Scientist: An exposed valine sits amid the helical site on our target, a stress-response A/B barrel domain-containing protein from leotiomyceta.

The target is: MAVYHIVLFRLKQGVTPAQLAQWSKISQAMVGQVPGLKSLKTNTPLPICVPRAKGFDMGLVAVLEKPEDLPVYAVHPAHLEVQKLREEICEDTLAYDLEFEE

The starting minibinder is: GNGGSANMSRAEKERRVREFLAEYARAARKVMKDEAEIEEMLRKAYDFLMEAEDPDKEIEDLLAG

Here is the predicted structure of the unmutated complex.
């Protein structure tokens, strides 16, 4: 059962495009380093969605091969580096882990 | 050492971080085979969590990112 790890973020005031680009770059680089991490995508919301986005202005979707990969993802050194930068640029998060058959 | 305050003591923090990581060590052994890699990963996670003022909140944040 694959797991879709979905996170929405509220950015702190004053976060620059360069900071977002660095966060996105190191987040995507986890693919190939973290066991079981099949893909990871990040982006800001489509403009048409912003009025309904509840203040969330960045998103991440990661696909893991199975539920047992999620604890490893959470504590993996590559993710710890992402977490450090996320704490500098984000004030809040909303996360969901959704399991699907393949 | 440090007196009790609204925040947990250093000794209690170490215990809670170790308990959390023990669960993750068991999970890691289901999907990783190299014990040296597992131990290095867990050591880095321990150091990261011990830097946090509130390790319980940091653990939740890791699960939410």
């Amino acid at each position: 059962m694959a797991v879709y790890h979905i996170v929405l973020f509220r950015l702190k005031q004053g976060v620059t495009p360069a900071q977002l680009a660095q966060w996105s770059k190191i987040s995507q680089a986890m693919v190939g380093q973290v066991p079981g991490l099949k893909s990871l995508k990040t982006n800001t919301p489509l403009p048409i969605c912003v009025p309904r986005a509840k203040g969330f202005d960045m998103g991440l979707v990661a696909v893991l091969e199975k539920p047992e990969d999620l604890p490893v993802y959470a504590v993996h050194p590559a993710h710890l580096e992402v977490q450090k930068l996320r704490e500098e640029i984000c004030e809040d998060t909303l996360a969901y882990d959704l399991e699907f058959e393949e | 050492g440090n007196g009790g305050s609204a925040n947990m003591s250093r000794a209690e923090k170490e215990r809670r971080v170790r308990e959390f990581l023990a669960e993750y060590a068991r999970a890691a052994r289901k999907v990783m085979k190299d014990e040296a890699e597992i131990e290095e990963m867990l050591r880095k996670a321990y150091d990261f969590l011990m830097e946090a003022e509130d390790p319980d909140k940091e653990i939740e944040d890791l699960l939410a990112g």

How do they meet?

Colleague: These structures and outcomes are predictions, so real binding may differ. That valine, target Val75, touches binder Tyr24 in the first helix, and Met41 and Ala45 in the second.

Scientist: So if I change binder valine 31 to tryptophan and glycine 65 to leucine, does binding go down?

Colleague: Yes, predicted binding drops sharply. Val31 rested on target Val72, and the terminal Gly65 backbone hydrogen-bonded to target Tyr73 and His79. Now the binder cannot be placed reliably, and neither change alone can be blamed.

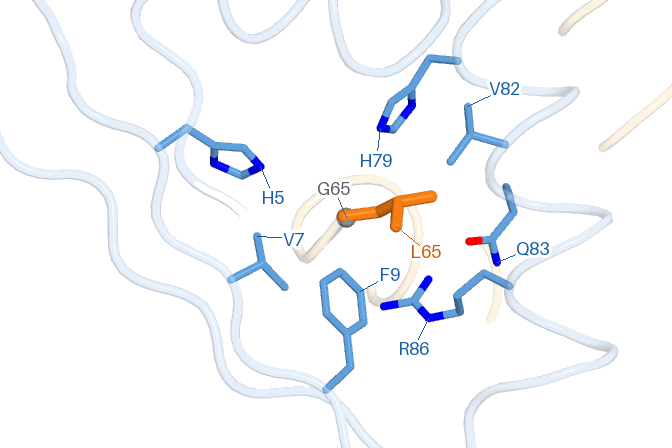
Glycine 65 to leucine near target His79 and Arg86, with the old residue gray, the new orange and the target blue. Only one of the repeated predictions is pictured each time, with dashes for its possible hydrogen bonds; only those that persist from model to model count as bonds in the text.

Scientist: Verdict on leucine 62 to lysine with leucine 63 to arginine?

Colleague: Predicted to be very detrimental. In the third helix, Leu62 lay against target Leu80 and Gln83, while Leu63 grazed target His5 and Ala74. No dependable complex emerges, perhaps because charges suit this partly greasy surface poorly.

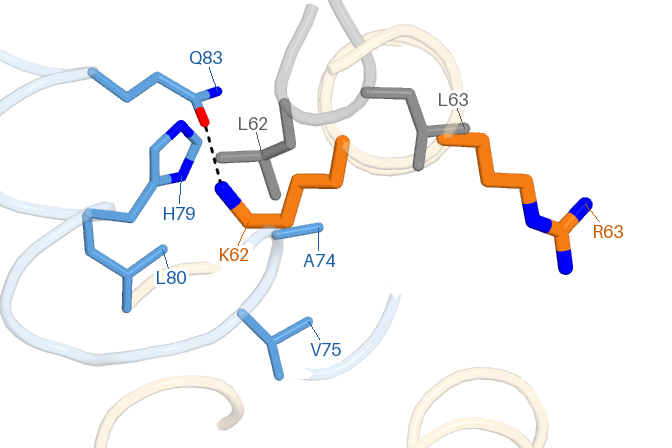
Leucine 62 to lysine and leucine 63 to arginine, near target Ala74, Leu80 and Gln83.

Scientist: Does valine 31 to lysine make this a weaker binder?

Colleague: Yes, far weaker in the prediction, with no trustworthy placement. The contact with target Val72 may need a compact, nonpolar side chain.

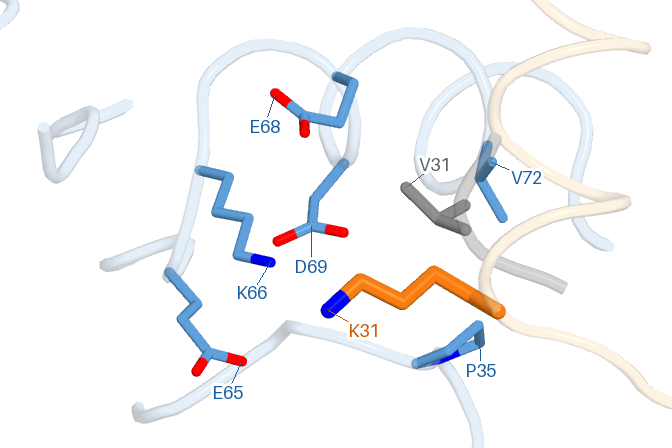
Valine 31 to lysine, near target Lys66, Asp69 and Val72.

Scientist: Is glutamate 19 to alanine with alanine 27 to leucine neutral for binding?

Colleague: No, it's predicted to be beneficial, and replaces the start as our reference for changes and comparisons. In the first helix, position 19 has no lasting target contact either way, and position 27 still touches target Pro71. Binder Val31 gains target Lys66, and the binder's Ala64 backbone bonds to target Thr93. Either change could be responsible.

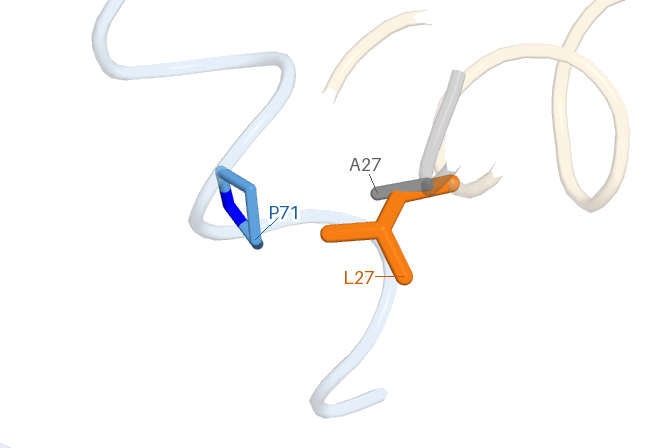
Alanine 27 to leucine, beside target Pro71.

Scientist: What happens to binding with phenylalanine 20 to tyrosine and phenylalanine 48 to leucine?

Colleague: It's expected to go down. Binder position 20 lets go of target Val75. In the second helix, Phe48 spanned target Leu80, Gln83 and Lys84, whereas leucine reaches only Leu80. Both losses of packing may contribute.

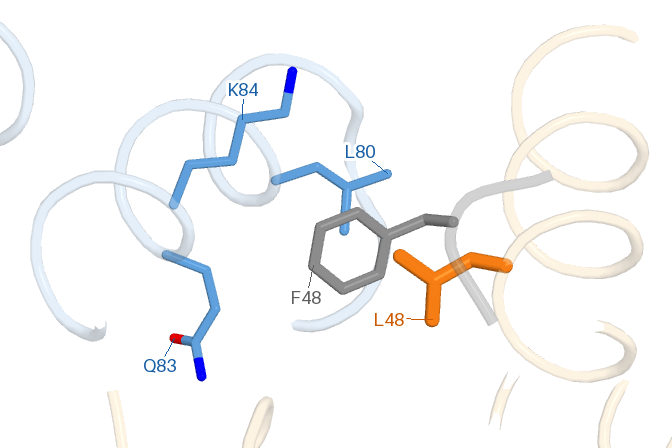
Phenylalanine 48 to leucine, near target Leu80, Gln83 and Lys84.

Scientist: Does glutamate 58 to lysine improve recognition of the target?

Colleague: Yes, predicted recognition improves, and this becomes the reference. The third-helix glutamate hydrogen-bonded to target Gln83 but sat near negative target Glu87. Lysine forms a salt bridge with Glu87, so attraction probably replaces repulsion.

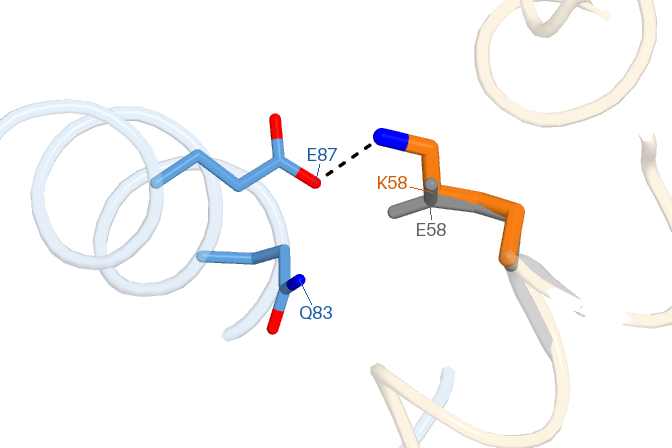
Glutamate 58 to lysine, near target Gln83 and Glu87.

Scientist: So if I change phenylalanine 48 to tyrosine and lysine 58 to methionine, does binding go down?

Colleague: Yes, modelled binding falls steeply. Tyrosine keeps the ring's partners, but uncharged methionine only brushes target Gln83 and Glu87. The lost salt bridge is a plausible cause, though a cost from tyrosine's hydroxyl cannot be excluded.

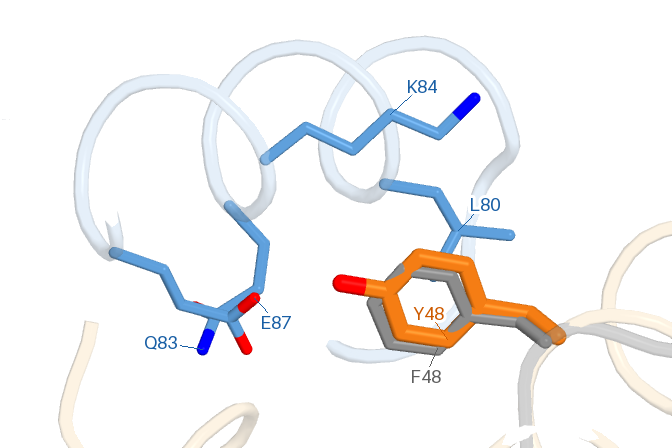
Phenylalanine 48 to tyrosine, near target Leu80, Gln83, Lys84 and Glu87.

Scientist: Verdict on tyrosine 24 to valine with leucine 27 to alanine?

Colleague: Beneficial, as computed, and both enter the reference. Valine keeps tyrosine's contacts with target Pro71 and Val75. Binder Ala27 and Lys30 now reach target Glu68, and binder Val31 loses target Val72 but gains Asp69. Smaller side chains may let the first helix settle differently.

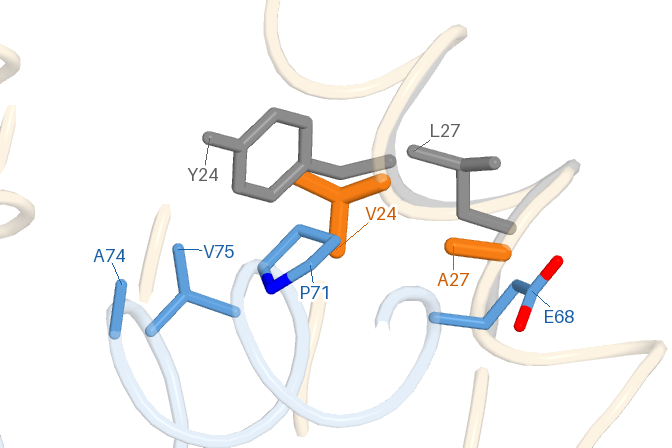
Tyrosine 24 to valine and leucine 27 to alanine, near target Glu68, Pro71 and Val75.

Scientist: Does phenylalanine 48 to methionine with leucine 62 to glutamate weaken the binder?

Colleague: Yes, it's predicted to be weaker. Methionine keeps target Leu80 but loses Gln83 and Lys84. Glutamate retains leucine's partners and hydrogen-bonds to target His79, yet brings negative charge near target Glu87. Reduced packing or repulsion could outweigh that bond.

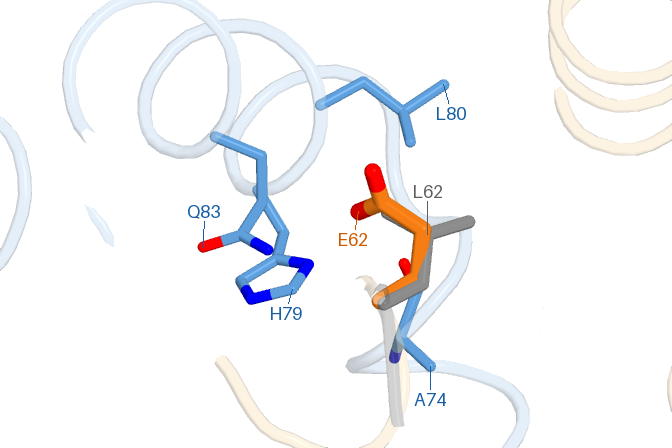
Leucine 62 to glutamate, near target Ala74, His79, Leu80 and Gln83.

Scientist: Is alanine 27 to tyrosine with glycine 65 to tyrosine neutral?

Colleague: No, it's modelled as detrimental. Glycine offered only backbone bonds, while Tyr65 adds packing against target residues including Phe9, Trp23 and Val82. Binder Tyr27 keeps alanine's partners, but its neighbours Lys30 and Val31 lose target Glu68 and Asp69 respectively. New contacts in one place need not improve the whole.

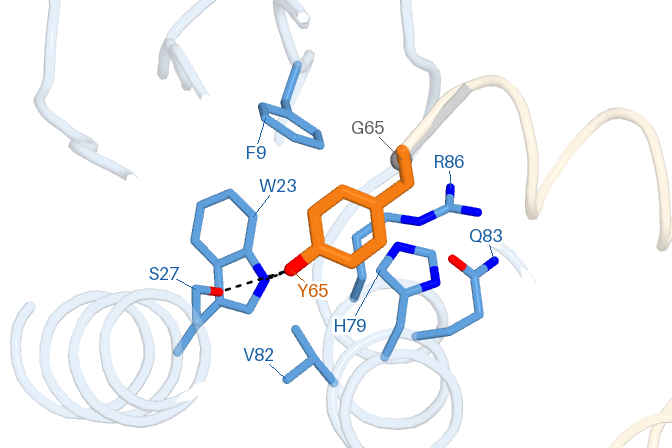
Glycine 65 to tyrosine, near target Phe9, Trp23 and Val82.

Scientist: What happens to binding with valine 24 to asparagine and methionine 32 to glutamate?

Colleague: It's expected to fall a long way. Asparagine trades packing against target Pro71 for a bond to its backbone. In the binder's loop, Met32 touched target Pro35 and Val72, while glutamate finds no stable partner. These nonpolar patches seem to suit polar replacements poorly.

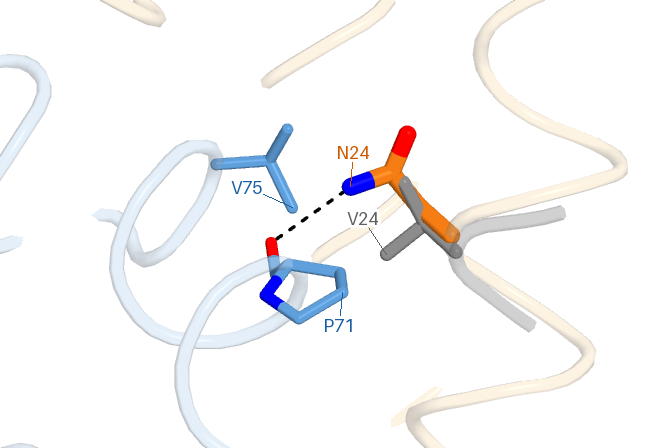
Valine 24 to asparagine, near target Pro71 and Val75.

Scientist: Does valine 24 to alanine with leucine 62 to tyrosine improve recognition?

Colleague: No, predicted recognition worsens greatly. Alanine loses target Pro71. Tyrosine adds target Ala74 and Val75 to leucine's contacts, but binder Ala64 loses its bond to target Thr93. Alanine may be too small, tyrosine too bulky, or both.

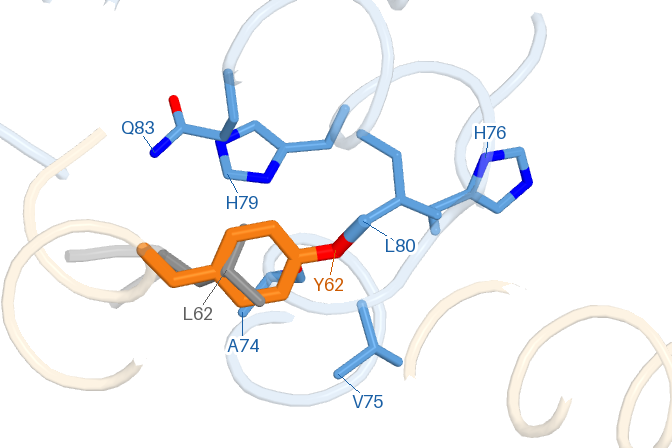
Leucine 62 to tyrosine, near target Ala74, Val75, Leu80 and Gln83.

Scientist: So if I change valine 24 to methionine and glycine 65 to leucine, does binding go down?

Colleague: Yes, computed binding drops. Methionine keeps valine's partners and leucine adds packing around target Phe9 and Val82, but binder Ala27 and Val31 lose target Glu68 and Asp69 respectively. Bulk at either position may shift the first helix.

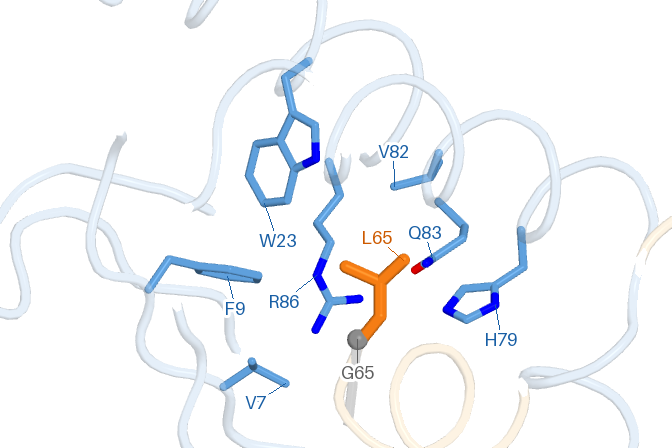
Glycine 65 to leucine, near target Phe9, His79 and Val82.

Scientist: Verdict on alanine 64 to glycine?

Colleague: About neutral in the prediction, so the reference stays. The backbone bond to target Thr93 gives way to glancing contacts along the target's strands, suggesting that this bond is dispensable.

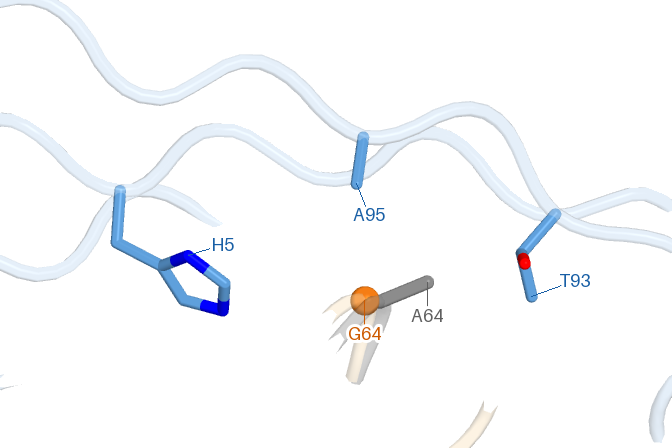
Alanine 64 to glycine, near target His5, Thr93 and Ala95.

Scientist: Does aspartate 61 to asparagine make this a weaker binder?

Colleague: No, predicted binding is essentially unchanged, and the reference keeps aspartate. Asparagine retains the backbone bond to target Arg86, adds one to target Gln83 and removes a like charge near target Glu87. The contacts don't explain why that brings no gain.

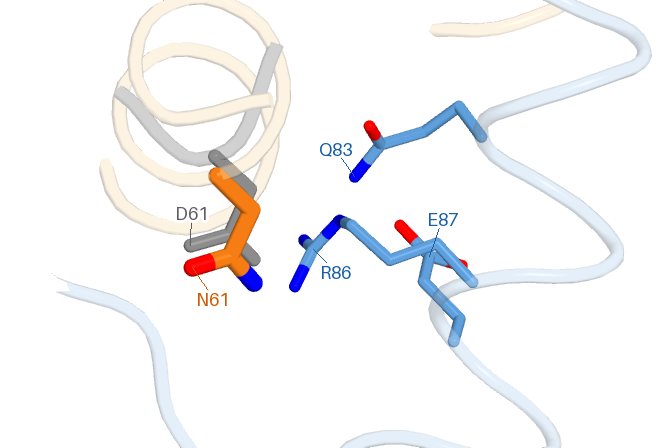
Aspartate 61 to asparagine, near target Gln83, Arg86 and Glu87.

Scientist: Is alanine 27 to tyrosine with alanine 64 to isoleucine neutral?

Colleague: No, it's predicted to be detrimental. Isoleucine exchanges the bond to target Thr93 for contact with target Ala95. Binder Tyr27 keeps alanine's partners, but Lys30 and Val31 again lose target Glu68 and Asp69. That repetition casts suspicion on Tyr27, though no trial isolates it.

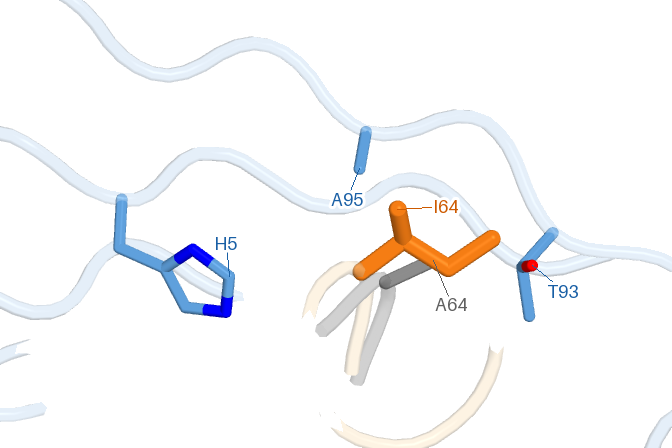
Alanine 64 to isoleucine, near target His5, Thr93 and Ala95.

Scientist: Which design comes out best overall?

Colleague: The one carrying glutamate 19 to alanine, tyrosine 24 to valine and glutamate 58 to lysine. It has a confidently modelled interface and is predicted to be far better than the start.

Its sequence is: GNGGSANMSRAEKERRVRAFLAEVARAARKVMKDEAEIEEMLRKAYDFLMEAEDPDKKIEDLLAG

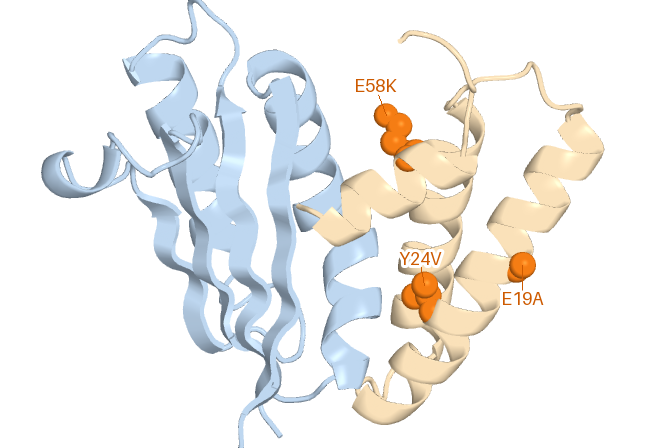
The final complex, with the target pale blue, the binder pale orange and side chains differing from the start as orange spheres.

Scientist: What does this target want from a binder?

Colleague: Most clearly, the predictions favor a positive side chain at binder position 58, facing target Glu87. They also favor nonpolar cover over target Pro71, Val72 and Val75, supplied by binder Phe20, Val24, Met32 and Met41, with small Ala27 and compact Val31 alongside. Binder Phe48 and Leu62 suit target Leu80 and Gln83, and glycine suffices at the binder's end.

They disfavor lysine at binder position 31. Less certainly, because those changes came in pairs, they argue against charge or an aromatic ring at 62, polar replacements at 24 and 32, tyrosine at 27, bulk at 65 and giving up Phe48.